Side-chain replacements in a nanobody against a Methylovorus anti-sigma-factor antagonist

The target is an anti-sigma-factor antagonist from Methylovorus, possibly a single domain of it: MTITVNINGAMGHVVIEGEMTIFEAAEYHAALLPPVTQCHTLELDLTNVTEIDTSGLQLLVSAKLRSQQTGSTLSITGHSETVQQVLDATDLAGFFGDQVVLTASE

The starting nanobody, numbered sequentially along its chain, is: QVQLQESGGGLVQPGGSLRLSCAASGDISNLLFMGWYRQSPGKQRELVATIDNLGGINHVYSVKGRFTISRENAKNAWYLQMNSLKPEDTGVYYCHAKALFSPESWGQGTQVTVSS

This is the structural model for those sequences.
């Protein structure tokens, strides 16, 4: 799993590649949550996430809840097919807001 | 579907306390998070407090130190203890939850009124 974080002023971009599962939970927790509190806008690119389980999903939910506490915007700008299927099956696309409408056809 | 039912709202003087309760039923085996939102007159619905399945607690800054969210798993319930209430806390308080395979759920709302 690879996590790349780029912060430019109040804007953050996080790219996650590989697996978001229980085996990587500490790594993506440590990398994902600090930018949520540092940025006014955080864009999360999950285009290359190959696997996600309930642990990974819970972390995305926790990050979104933290952004609501701080009044910042967290959005998902890209979904892999695997992530999209999980978000659809769990009915969470709406919870992460409107970024699904902005995603090009995958 | 998750069904949510609030109780505990009412009229209280500034500085007073109320405890809101939310009971959950239905497809509740995998709650991802639960909590409370409120809507003041003329404003949009806003987060008050949430607790997630990782034990994370989030409060809007204006209620931190005054409101406490807690969860009672054996009863499938959570609570909002509201102390040191201010007129600005007046609004309709909604219980809110998301289970893993169900849509987001909202209660019908309970009115909290803080007036001198």
């Amino acid at each position: 799993m690879t996590i790349t974080v780029n912060i430019n002023g109040a804007m953050g971009h996080v790219v996650i590649e590989g697996e978001m599962t229980i085996f990587e939970a500490a790594e993506y927790h440590a990398a994902l949550l600090p930018p949520v509190t540092q940025c006014h806008t955080l864009e999360l690119d999950l285009t290359n996430v190959t696997e996600i389980d309930t642990s990974g999903l819970q972390l995305l939910v926790s990050a979104k809840l933290r952004s609501q506490q701080t009044g910042s915007t967290l959005s998902i700008t890209g979904h892999s097919e695997t992530v999209q299927q999980v978000l659809d099956a769990t009915d969470l696309a709406g919870f992460f807001g409107d970024q699904v409408v902005l995603t090009a056809s995958e | 579907q998750v069904q949510l039912q609030e109780s505990g709202g009412g009229l209280v003087q500034p500085g007073g306390s109320l405890r809101l309760s939310c009971a959950a039923s239905g497809d509740i085996s995998n709650l991802l998070f639960m909590g409370w939102y409120r809507q003041s007159p003329g404003k949009q619905r806003e987060l008050v407090a949430t607790i997630d399945n990782l034990g994370g607690i989030n409060h809007v800054y204006s209620v931190k130190g005054r409101f406490t969210i807690s969860r009672e798993n054996a009863k499938n319930a959570w609570y909002l203890q509201m102390n040191s209430l201010k007129p600005e806390d007046t609004g309709v308080y909604y219980c809110h939850a998301k289970a893993l395979f169900s849509p987001e759920s909202w209660g019908q709302g309970t009115q909290v009124t803080v007036s001198s």

Nothing here was measured: every structure and every effect on binding comes from a computational prediction.

The first design changes the nanobody's phenylalanine 33 to isoleucine in CDR1 and aspartate 52 to leucine in CDR2. The pair is predicted to be deleterious. In the starting design, Phe33 rests against the target's hydrophobic Val61, Leu65 and Phe95, while Asp52 hydrogen-bonds to target Ser62. Isoleucine offers less surface than the ring, and leucine cannot form that bond. Either loss could matter, but the variant has no reliable pose to examine. The starting design remains the baseline, the best so far.

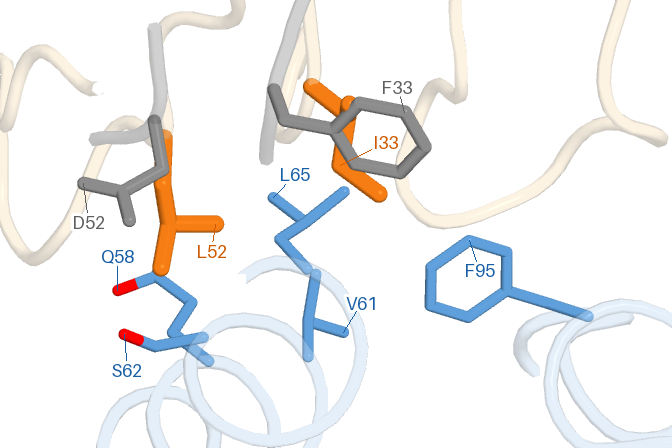
Phenylalanine 33 to isoleucine and aspartate 52 to leucine near target Val61, Ser62, Leu65 and Phe95, with old side chains gray, new ones orange and target residues blue. Only one of the repeated predictions is pictured each time, with dashes for its possible hydrogen bonds; the text goes by what most predictions agree on, which may be fewer bonds.

Changing aspartate 52 to tyrosine, together with phenylalanine 101 to tyrosine in CDR3, leaves predicted binding essentially unchanged. Tyr52 gives up the hydrogen bond and lies against target Ser62 and Leu65, while Tyr101 keeps the contact with target Thr90 but not Ala89. The nanobody also shifts, gaining contacts with target His29 and Gln68 and losing a hydrogen bond to Arg66. Gains and losses may roughly cancel, and neither replacement is kept.

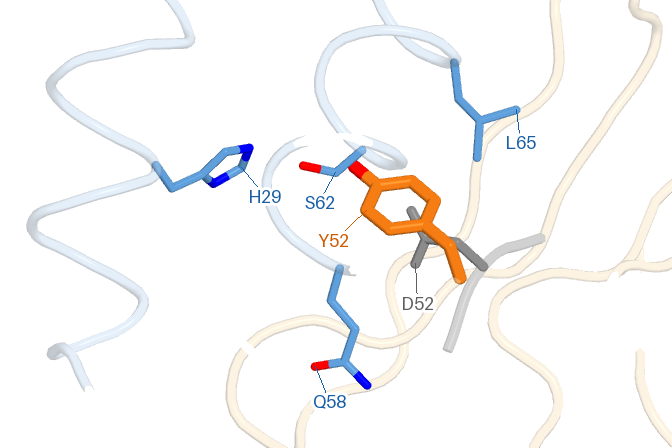
Aspartate 52 to tyrosine, shown with target His29, Gln58, Ser62 and Leu65.

In CDR3, leucine 100 to arginine is predicted to destabilize the complex. Leu100 sits against target Thr90, and the arginine variant cannot be placed with confidence. A long, charged side chain is probably a poor substitute for a compact nonpolar one here, so leucine stays.

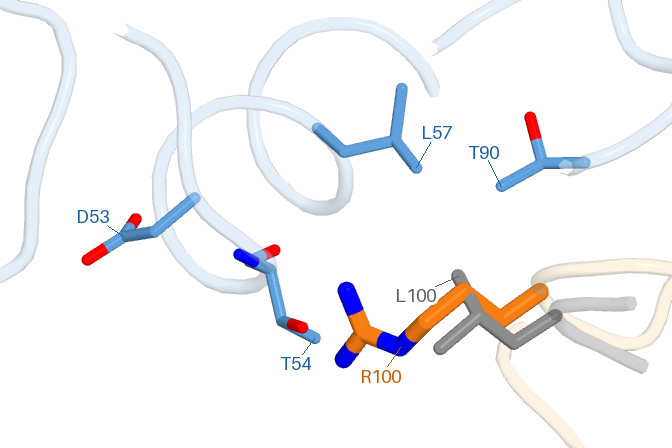
Leucine 100 to arginine, laid onto the earlier pose beside target Asp53, Thr54, Leu57 and Thr90.

With glycine 55 to methionine in CDR2, predicted binding is improved. Glycine has no side chain and makes no consistent contact, whereas methionine reaches Ala25 on a target helix. Elsewhere, the nanobody's Leu47 meets target Gln68 and Gln69 and its Asp52 meets Leu65, while its Asn53 and Asn58 lose contacts. The flexible, nonpolar methionine plausibly helps by covering surface that was unused. This design becomes the baseline.

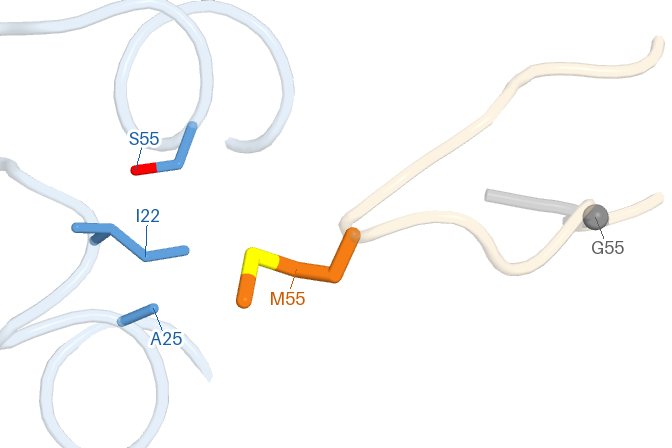
Glycine 55 to methionine near target Ile22, Ala25 and Ser55, with the old binder laid onto the new pose.

The next design changes aspartate 52 to threonine, and predicted binding is reduced. Thr52 still touches target Leu65, but the hydrogen bond to target Ser62 is gone. Tyrosine also lacked that bond, yet its large ring may have compensated in a way that the short threonine cannot. Asp52 is retained.

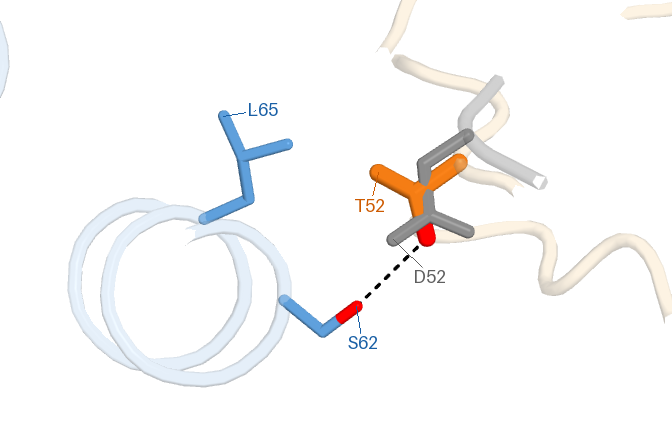
Aspartate 52 to threonine beside target Ser62 and Leu65.

Lysine 98 to leucine, in CDR3, is predicted to be strongly deleterious. Lys98 both donates a hydrogen bond to the backbone of target Thr90 and lies along target Leu92. Leucine can mimic part of the lysine's hydrocarbon stem but has no amino group for the bond. No dependable pose emerges, so the importance of that bond is an inference. The baseline keeps lysine.

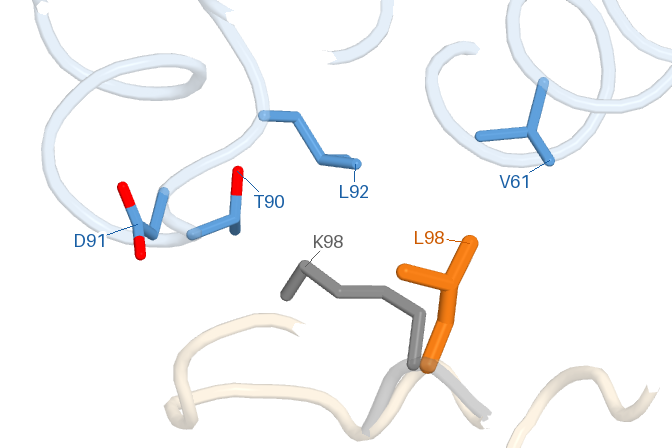
Lysine 98 to leucine, laid onto the earlier pose with target Val61, Thr90, Asp91 and Leu92.

When CDR1 takes the replacement leucine 32 to glutamine, predicted binding is sharply reduced. In the baseline, Leu32 only grazes target Leu57, Gln58, Val61 and Leu92, and the variant's placement is uncertain. Such light contacts do not by themselves explain so large an effect. A polar amide may be unwelcome in these mostly hydrophobic surroundings, or leucine may support the loop's shape. The replacement is dropped.

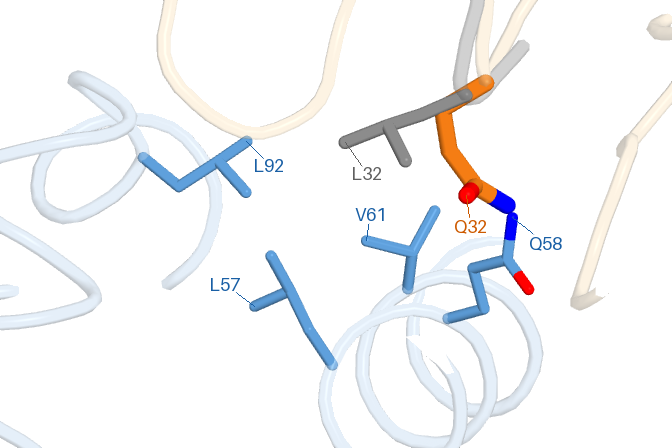
Leucine 32 to glutamine, laid onto the earlier pose among target Leu57, Gln58, Val61 and Leu92.

Threonine 50 to lysine, in CDR2, is predicted to destabilize the complex severely. Thr50 lies against target Leu65, and with lysine the model finds no convincing arrangement. The longer side chain probably lacks room, and it would bring a positive charge toward a helix that already carries target Lys64 and Arg66. The baseline stands.

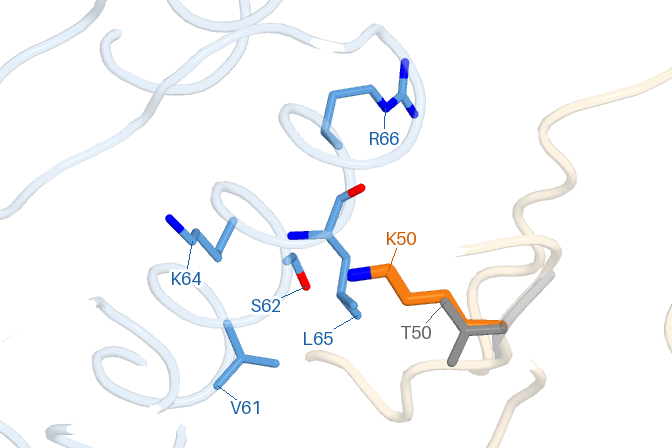
Threonine 50 to lysine, laid onto the earlier pose next to target Val61, Ser62, Lys64, Leu65 and Arg66.

Another design returns methionine 55 to glycine and changes serine 102 to arginine in CDR3. Together they are predicted to be deleterious. The contact with target Ala25 disappears, and Arg102, like the serine, merely brushes target Thr90 and Asp91. The pose moves, restoring contacts from the nanobody's Asn58 but breaking those from its Tyr37 and Leu47 to target Gln68. This fits the earlier benefit of methionine, although arginine may also contribute. Neither replacement is carried forward.

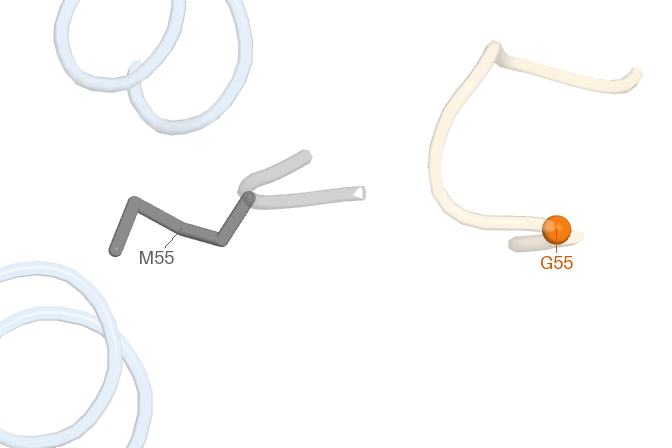
Methionine 55 to glycine, with the old binder laid onto the new pose and no target residue near enough to draw.

Combining threonine 50 to serine with phenylalanine 101 to tyrosine is predicted to be beneficial. Serine lacks threonine's methyl group and only skims target Leu65, while Tyr101 meets target Thr90 just as phenylalanine does. The contacts offer no clear explanation, and this comparison alone cannot divide the credit. Both replacements enter the baseline.

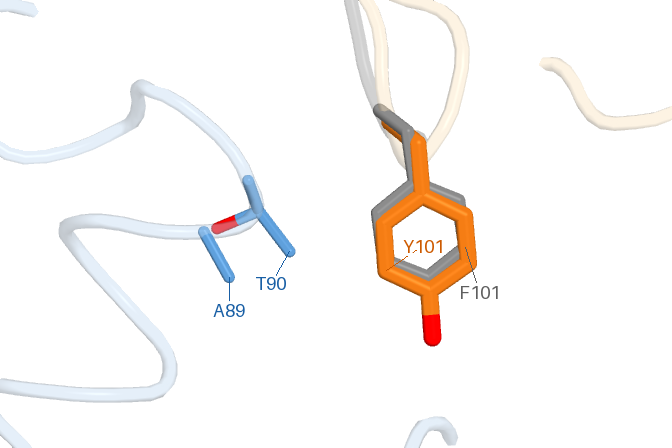
Phenylalanine 101 to tyrosine beside target Ala89 and Thr90.

Reverting tyrosine 101 to phenylalanine is predicted to be neutral. Either ring rests on target Thr90, so the hydroxyl seems to add little. Because this design retains Ser50, it points to serine as the main source of the preceding gain. A smaller residue may let the nanobody settle more comfortably against target Leu65, which would also fit the result for lysine 50. The baseline keeps Tyr101.

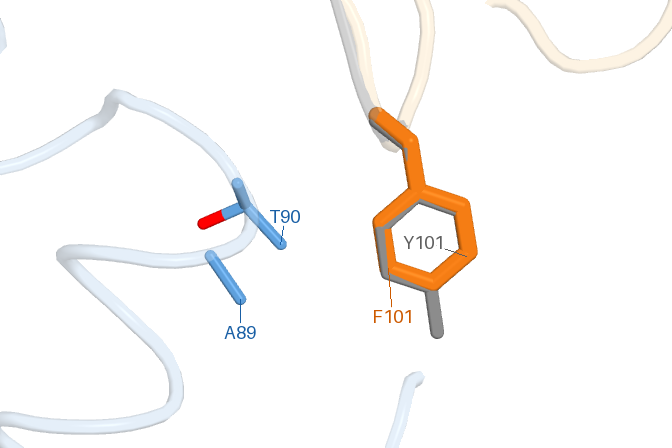
Tyrosine 101 to phenylalanine, with target Ala89 and Thr90.

For leucine 32 to asparagine with asparagine 53 to proline in CDR2, predicted binding is greatly reduced. In this baseline the backbone of Leu32 hydrogen-bonds to target Gln58, which the nanobody's Asn53 touches only lightly. The variant yields no trustworthy pose. Asparagine again puts a polar group at position 32, and proline could distort CDR2, but their effects cannot be separated. Both are discarded.

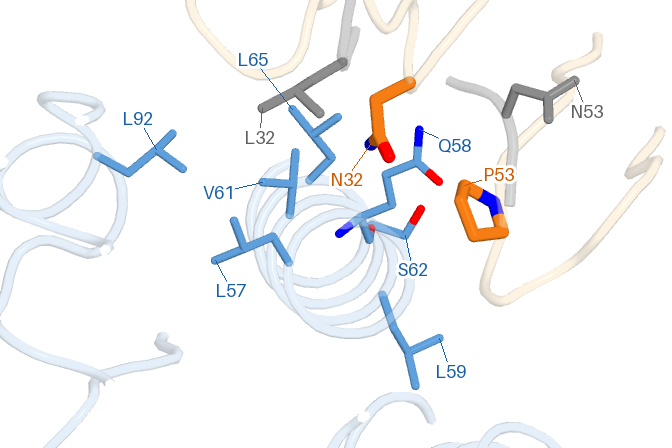
Leucine 32 to asparagine and asparagine 53 to proline, near target Leu57, Gln58, Leu59, Val61, Ser62, Leu65 and Leu92.

Serine 102 to alanine leaves predicted binding about the same. Both small residues make only glancing contact with target Thr90 and Asp91, which suggests that the serine hydroxyl does little at this edge of the interface. The baseline is unchanged.

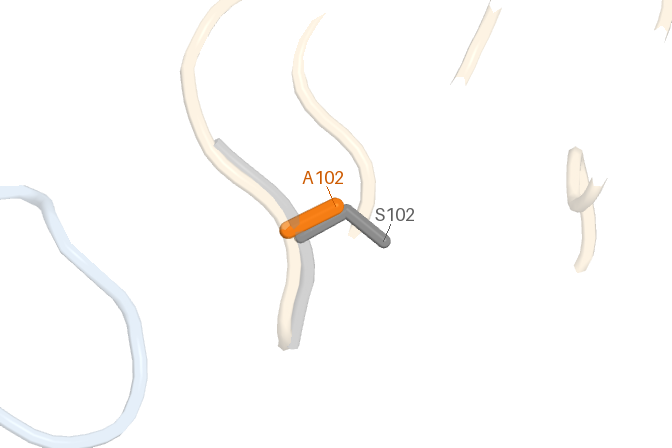
Serine 102 to alanine, with no target residue close enough to be drawn.

Phenylalanine 33 to tryptophan is predicted to stabilize the complex. Trp33 preserves the contacts with target Val61, Leu65 and Phe95 and extends to Leu92. The larger ring system probably covers this hydrophobic patch more fully, consistent with the predicted loss in the design that carried the smaller isoleucine. This is the new baseline.

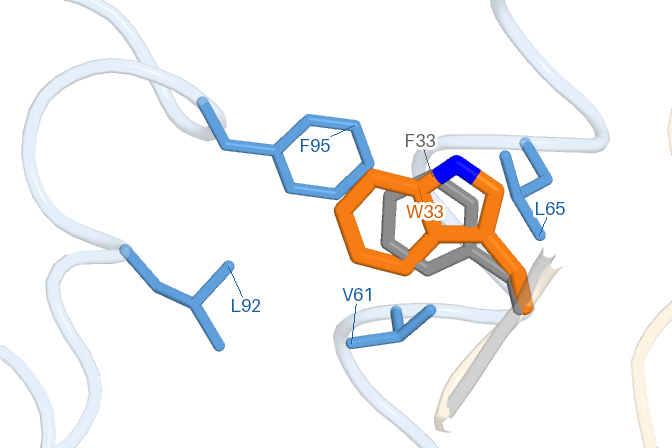
Phenylalanine 33 to tryptophan against target Val61, Leu65, Leu92 and Phe95.

Leucine 54 to isoleucine in CDR2, paired with proline 103 to serine in CDR3, is predicted to be highly deleterious. Leu54 lies against target His29, Gln58 and Leu59, whereas isoleucine, which branches closer to the backbone, misses His29. Ser103 loses proline's faint contact with target Asp91. The nanobody shifts as well: Trp33 leaves target Val61 and Leu92 for Arg66, and Leu32 trades its backbone hydrogen bond for nonpolar contacts. Altered shape in CDR2 or lost rigidity in CDR3 could be responsible, and neither replacement is kept.

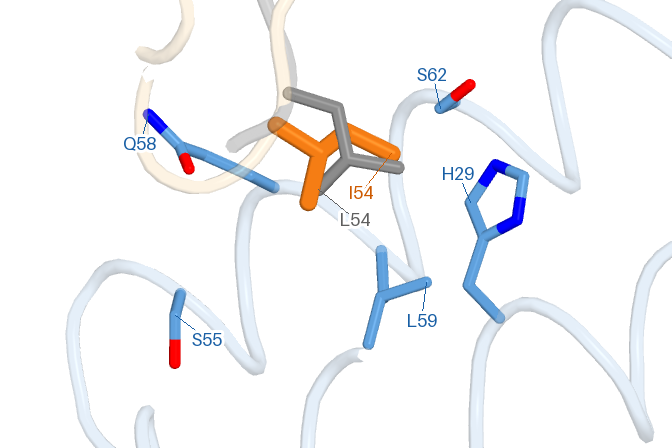
Leucine 54 to isoleucine, shown with target His29, Ser55, Gln58, Leu59 and Ser62.

Changing leucine 32 to aspartate and leucine 100 to proline is predicted to destabilize the complex markedly. The baseline's Leu32 bonds to target Gln58 through its backbone, and Leu100 leans on target Thr90. The variant's pose is unresolved. Aspartate would place a charge near hydrophobic target residues, and proline could reshape CDR3, so either might account for the loss. The baseline is retained.

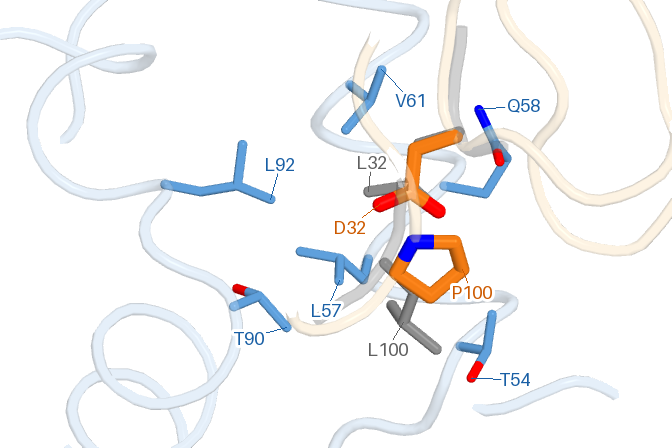
Leucine 32 to aspartate and leucine 100 to proline, laid onto the earlier pose near target Thr54, Leu57, Gln58, Val61, Thr90 and Leu92.

The best design overall carries phenylalanine 33 to tryptophan, threonine 50 to serine, glycine 55 to methionine and phenylalanine 101 to tyrosine. Its predicted binding is much improved over the start, although its modelled interface is only moderately confident. Its sequence is: QVQLQESGGGLVQPGGSLRLSCAASGDISNLLWMGWYRQSPGKQRELVASIDNLMGINHVYSVKGRFTISRENAKNAWYLQMNSLKPEDTGVYYCHAKALYSPESWGQGTQVTVSS

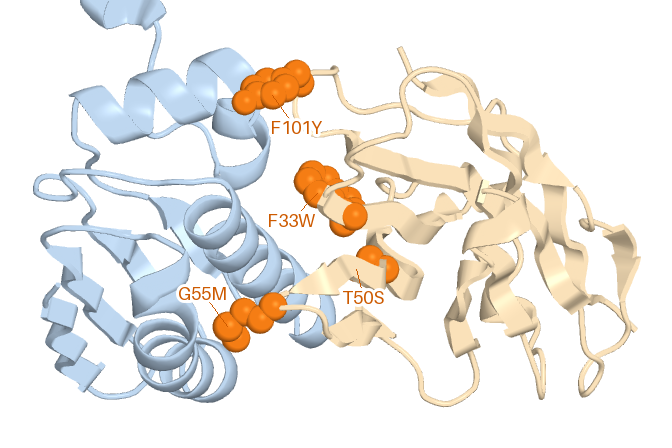
The whole final complex, with the target pale blue, the nanobody pale orange and the side chains that differ from the start as orange spheres.

Against this largely helical site, the predictions favor a large aromatic residue at nanobody position 33, covering target Val61, Leu65, Leu92 and Phe95. In CDR2 they favor a small residue at 50, leucine at 54, and methionine at 55, which in the final model reaches target Ala25, Ala26 and His29. In CDR3, Leu100 and either aromatic residue tried at 101 rest against target Thr90.

The favored polar anchors are the nanobody's Lys98, bonded to the backbone of target Thr90, and Asp52, bonded in the final model to target Gln58 and Ser62, though tyrosine at 52 was tolerated in one pairing. The backbone of Leu32 also bonds to target Gln58. Framework residues Tyr37, Leu47 and positions 61 to 63 extend the interface toward target Gln68 and Gln69, but were not varied.

The predictions argue against polar or charged side chains at nanobody position 32, lysine at 50, threonine at 52, leucine at 98 and arginine at 100. Designs that introduced a loop proline, or changed Leu54 and Pro103 together, also fared poorly, though no single replacement in them can be blamed. Overall, the models favor broader hydrophobic coverage that leaves the anchoring hydrogen bonds in place.